Target, a HigB family toxin of a type II toxin-antitoxin system from Chitinophagaceae: MRLLARPIVNDFIRKHPPASVPLNDWFRKTEKADWRDFVHVKETFNSCDGIGNDRYVFNIGGNNYCVVAMINFRARFVYIRGVLTHAEYDSMRGKLDSL

Starting binder, a 93-residue minibinder: SEEEREQLKEIKKEAAVAIAIMEEYLAESDDAKQLAILGRLLEAINIFYSYDPKYPEAYLSLLEKLIPRLLDAIQADDPDEIRRVKNKFKAAV

Modelled complex:
Amino acid sequence: MRLLARPIVNDFIRKHPPASVPLNDWFRKTEKADWRDFVHVKETFNSCDGIGNDRYVFNIGGNNYCVVAMINFRARFVYIRGVLTHAEYDSMRGKLDSL
Amino acid sequence: SEEEREQLKEIKKEAAVAIAIMEEYLAESDDAKQLAILGRLLEAINIFYSYDPKYPEAYLSLLEKLIPRLLDAIQADDPDEIRRVKNKFKAAV
């Protein structure tokens, strides 16, 4: 997939250095993936959930972090909308599809 | 084809919107603002994938061939290639 908006993740890693390893693993797997639909996404990341409006949530680092991304399967891109701690994710529940 | 003409009119309008956002993206030097403009551009691109590919097939096929070039140019931070793709969008409308 074409992974877009990587700089937002670099800012998060600067603020949360322990996130570096699990987020870089997520990057590598996502860039190598050829996801045709959500079923293929779950083969790579079983805990991934669709949240509407073409948005998907990935649980990273054993539920410590979440990546919110917009995915276009036909254009083959993944656009990073945000990276959240688990606490931030819980507080933004119900607004994540607007990211 | 009155429906075909109406869909073509809508697609041309959306192409003009995408061109304008590409111009905003190229003109913006602030990284955070440019990232927000990128989000708007990708939402505009998604609209082209919502049309029935049967109408107008040739025009949508051209834009869908240009979109991978645009995305690759954005990833490479290549403003000259972005401008070349923008000009091809302009030529198609």

The site consisted mainly of target strands and their adjoining loops, with hydrophobic L4, M70, F77 and Y79 alongside polar N72 and basic R2, R55 and R74. From binder helix 2, L35, L38 and L42 lay against the target's A5, Y79, L4 and F77, while E43, N46 and Y49 engaged its R55, N72 and R74, respectively. From helix 3, L71 rested on the target's R2 and F77, E64 and D72 formed salt bridges with R74 and R2, and Q75 hydrogen-bonded to the L3 backbone.

All structures and outcomes were computed, and none was measured in a laboratory. Each candidate was made from the baseline, the best design up to that point, and compared with it.

N46K+Y55D+F89M was predicted to diminish binding greatly. The binder's N46 had hydrogen-bonded to target N72, whereas its Y55, in a loop, and F89, in helix 4, had no consistent contact with the target. The candidate could not be placed reliably on the target. Loss of the hydrogen bond was a plausible cause, although the other two mutations might have disturbed the binder's fold. The starting design remained the baseline.

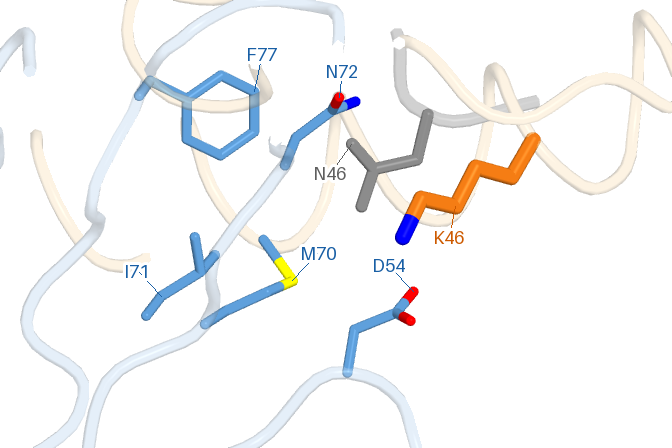
N46K superposed on the baseline pose near target D54, M70, N72 and F77, with the old side chain gray, the new one orange and target residues blue. Dashes in these pictures mark polar contacts in a single prediction; a bond that most other predictions lack is treated as absent in the text.

With D31L, the modelled interaction became stronger. The aspartate, in helix 2, had made no lasting target contact, but the leucine packed against target P7. The binder's L35 also gained contact with P7, while its Q75 lost the hydrogen bond to the target's L3 backbone. A nonpolar side chain probably suited the proline ring and extended the hydrophobic interface. D31L was carried forward in the new baseline.

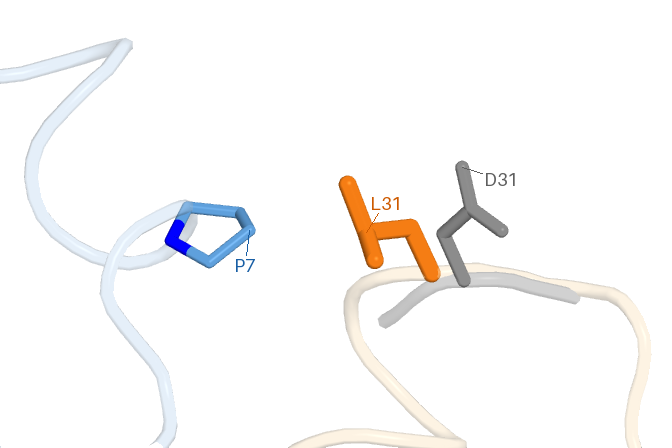
D31L beside target P7.

L31E+E43D+L71I made the modelled interaction much weaker, although many contacts survived. The binder's E31 still touched target P7, D43 kept the salt bridge to R55 but left M70, and I71 exchanged A75 for L4 while retaining R2 and F77. Elsewhere, binder L42 gained M70 and Q75 recovered its hydrogen bond, but L35 lost P7 and Y49 lost its backbone hydrogen bond to R74. A charge against proline or a shorter acid may have fitted poorly, but the effects could not be separated.

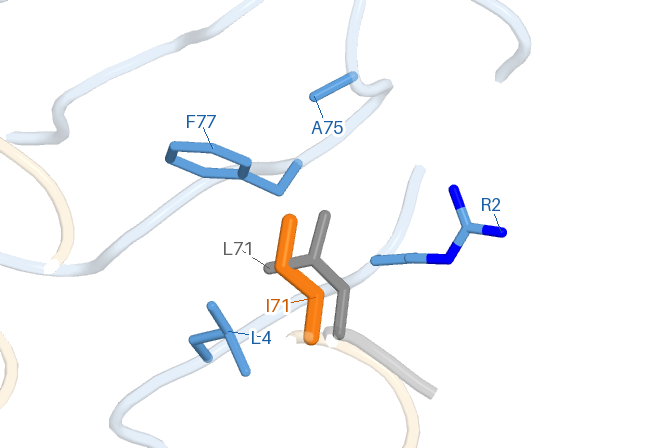
L71I with target R2, L4, A75 and F77.

N46K alone was predicted to diminish binding sharply. The hydrogen bond to target N72 gave way to a complex with no dependable arrangement. This mutation was therefore sufficient to produce a loss like that of the first candidate. A long, positively charged lysine probably could not replace a compact amide in the middle of an arginine-rich site.

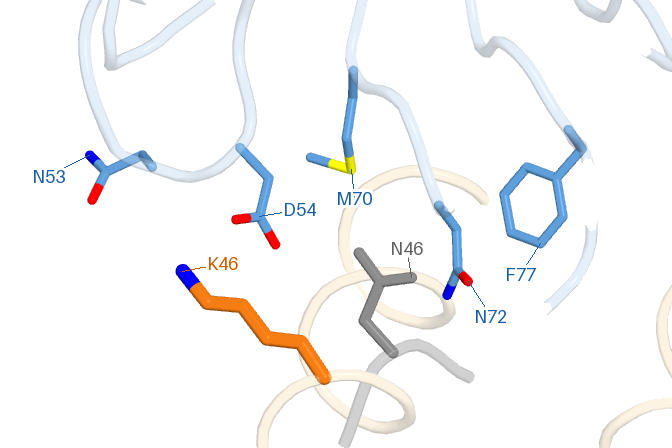
N46K with target N53, D54, M70, N72 and F77.

For L38I+E43D+Y49W, the modelled interaction was far weaker. All three lay in helix 2, where L38 had covered target Y79, E43 had paired with R55, and Y49 had contacted R74 and A75. No trustworthy pose emerged. A branch nearer the backbone, a shorter acid and a larger ring could each have spoiled the fit, and none could be singled out.

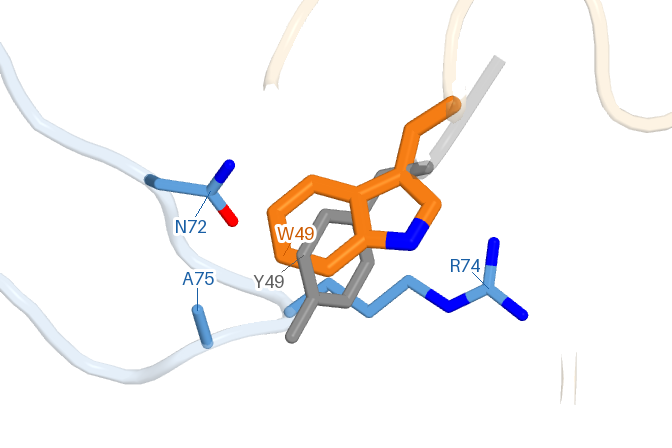
Y49W with target N72, R74 and A75.

M22I left predicted binding essentially unchanged. Neither the methionine nor the isoleucine, in helix 1, made a persistent contact with the target. Exchanging hydrophobic residues away from the interface appeared to be tolerated, but it offered no advantage and was not retained.

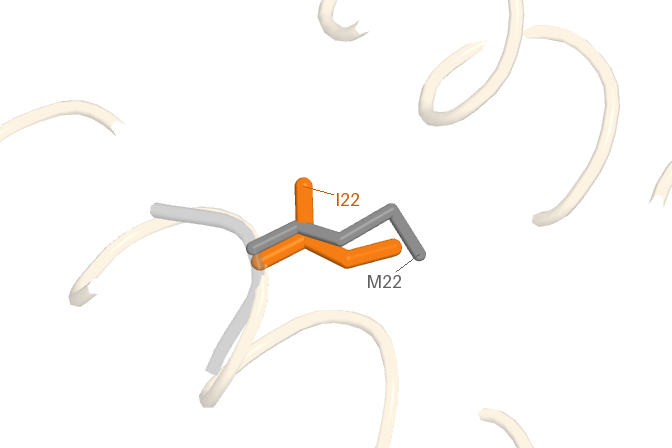
M22I, with no target residue close enough to be drawn.

A large drop in predicted binding followed D72L. The binder's aspartate, in helix 3, had formed a salt bridge with target R2, which the leucine only grazed. Binder Q75 also lost its contact with R2, and L35 lost P7. Leucine cannot complement the charge of an arginine, so the missing ion pair was the likeliest explanation. Unlike position 31, this position did not benefit from trading aspartate for leucine.

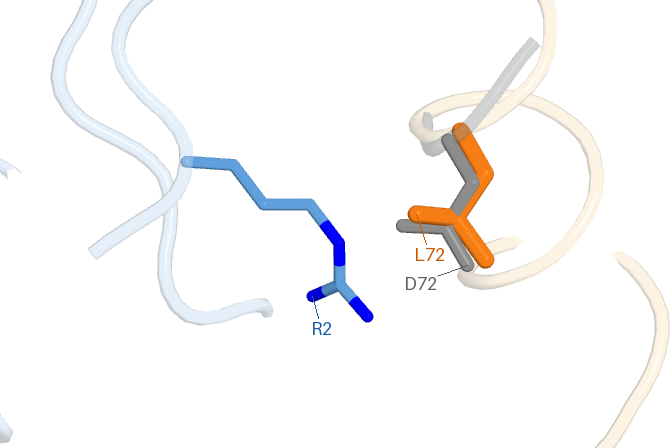
D72L beside target R2.

G39A+I45V+L71F weakened the modelled interaction severely. In the baseline, binder G39 lay just within reach of target M70, Y79 and R81, I45 had no regular target contact, and L71 sat against R2, A75 and F77. The candidate's position on the target was unresolved. Added bulk at 39 or 71 may have held the helices away from the strands, although neither mutation was tested alone.

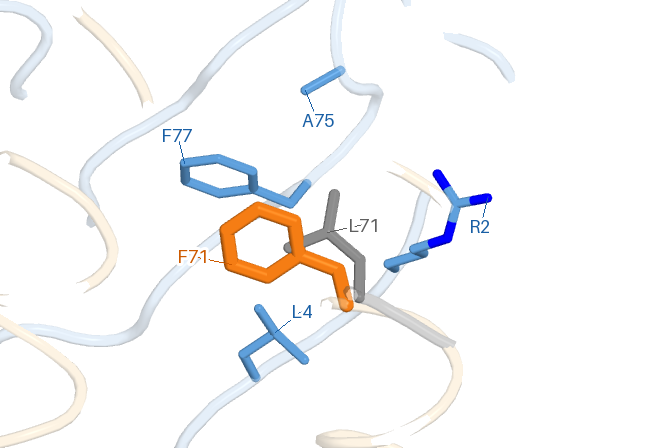
L71F superposed on the baseline pose, with target R2, L4, A75 and F77.

L42F was predicted to diminish binding substantially. The leucine had projected from helix 2 into the patch formed by target L4, F77 and Y79, and with phenylalanine no credible binding arrangement was found. Because both residues are hydrophobic, the result pointed to shape: the patch seemed to accommodate a leucine but not a larger, rigid ring.

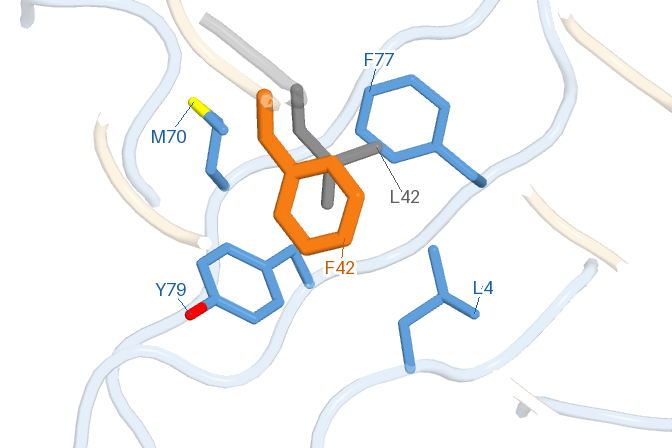
L42F with target L4, M70, F77 and Y79.

The modelled interaction became weaker with P53L. This binder loop proline had only brushed target R74, and the leucine made no sustained target contact. Binder L42 gained M70, while L35 lost P7 and Q75 lost R2. The local contact was too marginal to explain the result well. Proline restricts the backbone and may have helped to position the loop after helix 2.

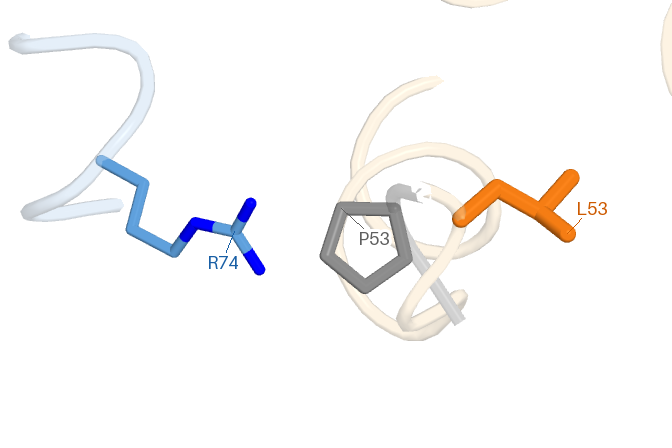
P53L near target R74.

L35V+L63F+D72M produced a much weaker modelled interaction. Binder L35 had covered target A5, P7 and I8 and made a backbone hydrogen bond to Y79, L63 had been at the fringe of R74, and D72 had paired with R2. The candidate had no well-defined pose. Removing the acid at 72 was consistent with the D72L result, though the shorter valine or bulkier phenylalanine might also have contributed.

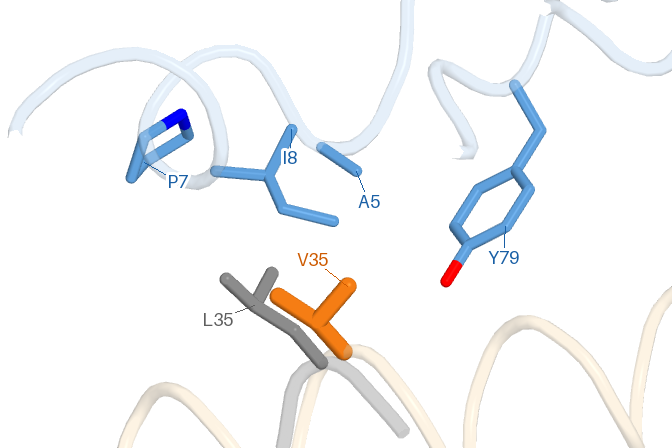
L35V superposed on the baseline pose, with target A5, P7, I8 and Y79.

Y49Q was predicted to diminish binding markedly. The glutamine preserved the backbone hydrogen bond and the contact with target R74, and it added a hydrogen bond to N72, but it lost the tyrosine's contact with A75. The broad aromatic ring, which can lie along an arginine side chain, was apparently worth more against this loop than an additional polar contact.

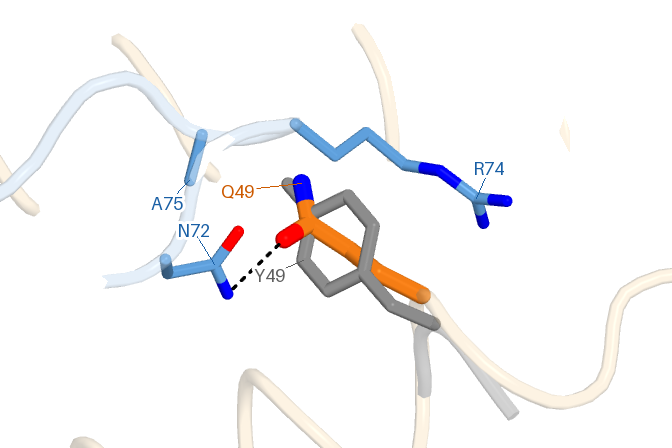
Y49Q with target N72, R74 and A75.

With L42F+P68S+D72N, predicted binding fell steeply, and the complex could not be modelled with confidence. The candidate altered the leucine facing target L4, F77 and Y79, a helix 3 proline at the edge of R2, and the aspartate paired with R2. L42F had already caused a large loss alone, so the result said little about the other two mutations, although asparagine lacks the charge needed for the salt bridge.

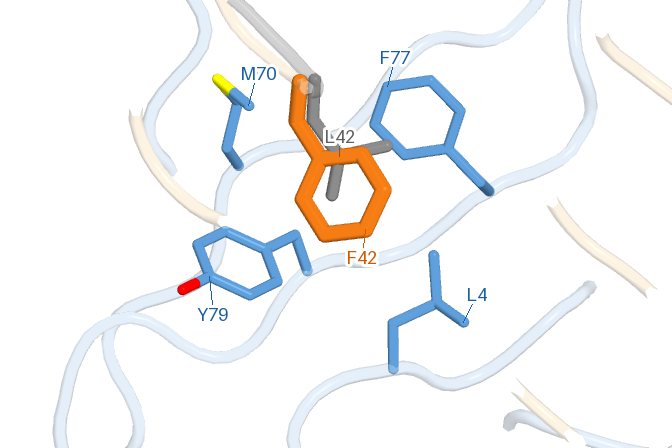
L42F with target L4, M70, F77 and Y79.

L38S+G39F+L71F also left the modelled interaction far weaker, with no reliable placement of the binder. Serine removed most of the side chain that had covered target Y79. The phenylalanines added bulk where G39 had approached M70, Y79 and R81 and where L71 had met R2, A75 and F77. Lost hydrophobic contact and crowding were both reasonable explanations.

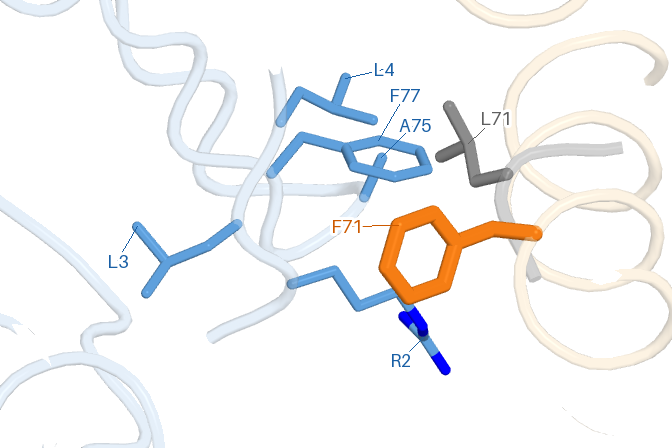
L71F with target R2, L3, L4, A75 and F77.

G39S+L42K+L71Q was predicted to diminish binding heavily. Binder L42 and L71 had both rested on target F77, and G39 had lain close to Y79. No convincing pose remained after all three became polar. Burying a charge or an amide against aromatic residues is usually costly, which could account for the loss without identifying any one mutation as its cause.

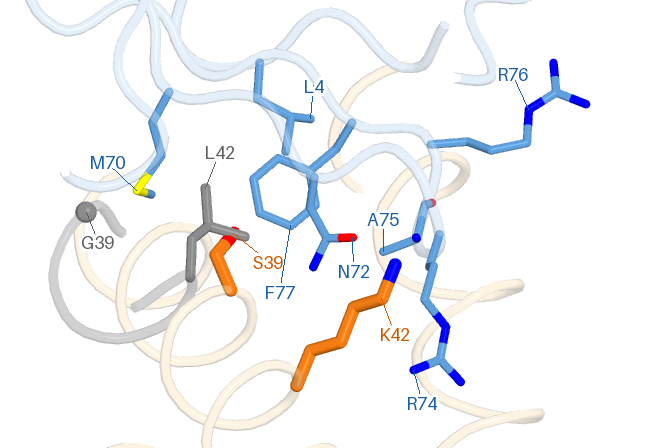
L42K and G39S superposed on the baseline pose, with target residues including L4, M70, N72, R74 and F77.

L71K on its own made the modelled interaction much weaker. The leucine's contacts with target R2, A75 and F77 were replaced by an uncertain arrangement of the two chains. Lysine would have put a positive charge both against a hydrophobic surface and next to an arginine, and either could have been unfavorable.

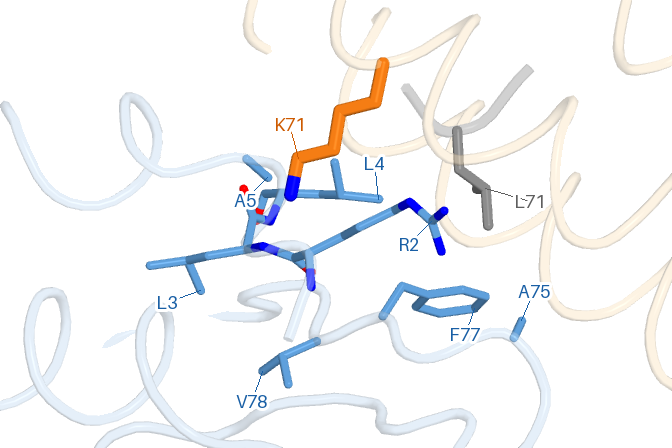
L71K superposed on the baseline pose, with target residues including R2, L4, A75 and F77.

L35M+P68G+A92L was predicted to boost binding. Binder M35 kept the contact with target A5 and the backbone hydrogen bond to Y79, but gave up P7 and I8. G68, like the proline before it, only skimmed R2, and position 92 in helix 4 stayed clear of the target. The binder's E64 regained the salt bridge to R74 seen in the starting design. Replacing the proline may have let helix 3 settle differently, but no mutation could be credited individually. All three joined D31L in the new baseline.

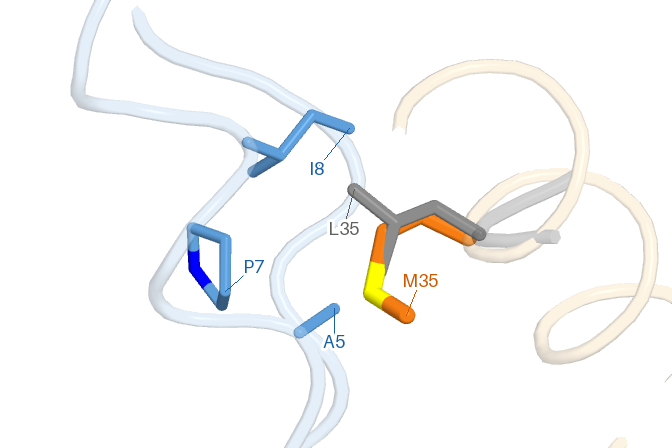
L35M with target A5, P7 and I8.

On this baseline, L71K again caused a large fall in predicted binding. The leucine had been packed against target R2 and F77, and the lysine variant once more lacked a dependable pose. Similar outcomes in two backgrounds supported the inference that this position needed an uncharged, hydrophobic side chain.

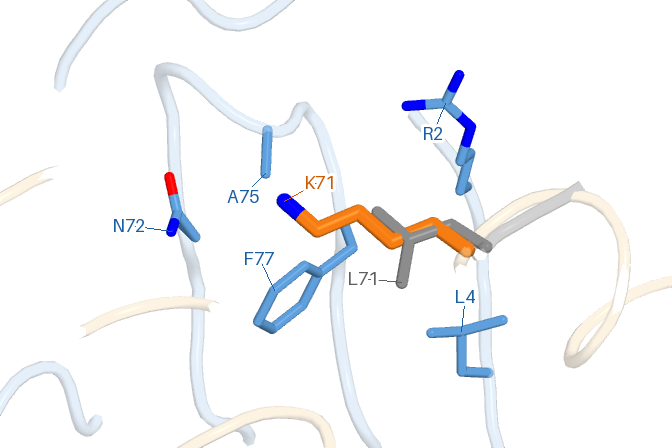
L71K superposed on the baseline pose, with target R2, L4, N72, A75 and F77.

The modelled interaction was much weaker with E43L. The leucine retained the glutamate's contact with target M70 but could not form its salt bridge with R55. A backbone hydrogen bond gained between binder G39 and target Y79 did not compensate. Charge pairing therefore seemed to be the glutamate's main contribution. Both earlier candidates containing E43D had also fared poorly, so side-chain length might have mattered too, although that mutation was never isolated.

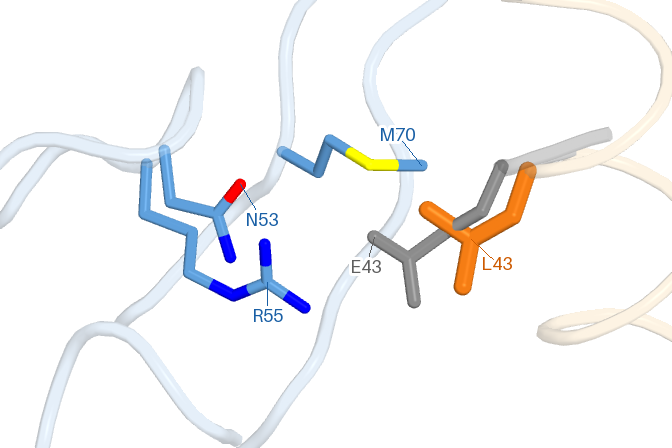
E43L with target N53, R55 and M70.

The best design overall was D31L+L35M+P68G+A92L, which had a confidently modelled interface and was predicted to bind far more strongly than the starting design.

Final binder: SEEEREQLKEIKKEAAVAIAIMEEYLAESDLAKQMAILGRLLEAINIFYSYDPKYPEAYLSLLEKLIGRLLDAIQADDPDEIRRVKNKFKALV

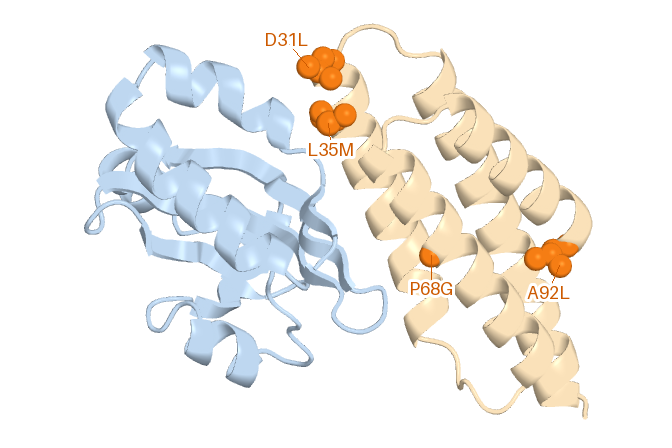
The final complex, with the target pale blue, the binder pale orange and side chains that differ from the start shown as orange spheres.

Taken together, the predictions favored a closely fitted hydrophobic center with acidic partners for the surrounding target arginines. Binder L42 and L71 carried the center, against target L4, F77, Y79 and the R2 side chain, and leucine at 31 extended the nonpolar contact to P7. Binder E43 and D72 supplied the charges for target R55 and R2, and E64 paired with R74, although it was never mutated. A compact amide at 46 suited target N72, and tyrosine at 49 suited the R74 and A75 loop. The best design also had methionine at 35, leucine at 38 and glycine at 39 near target A5 and Y79, but these positions were varied only in combinations.

The predictions argued against lysine at binder positions 46 or 71, phenylalanine at 42, glutamine at 49, and leucine in place of the acids at 43 and 72 or the loop proline at 53. They favored keeping the size and charge of the central contacts while adding hydrophobic contact at the edge of the site.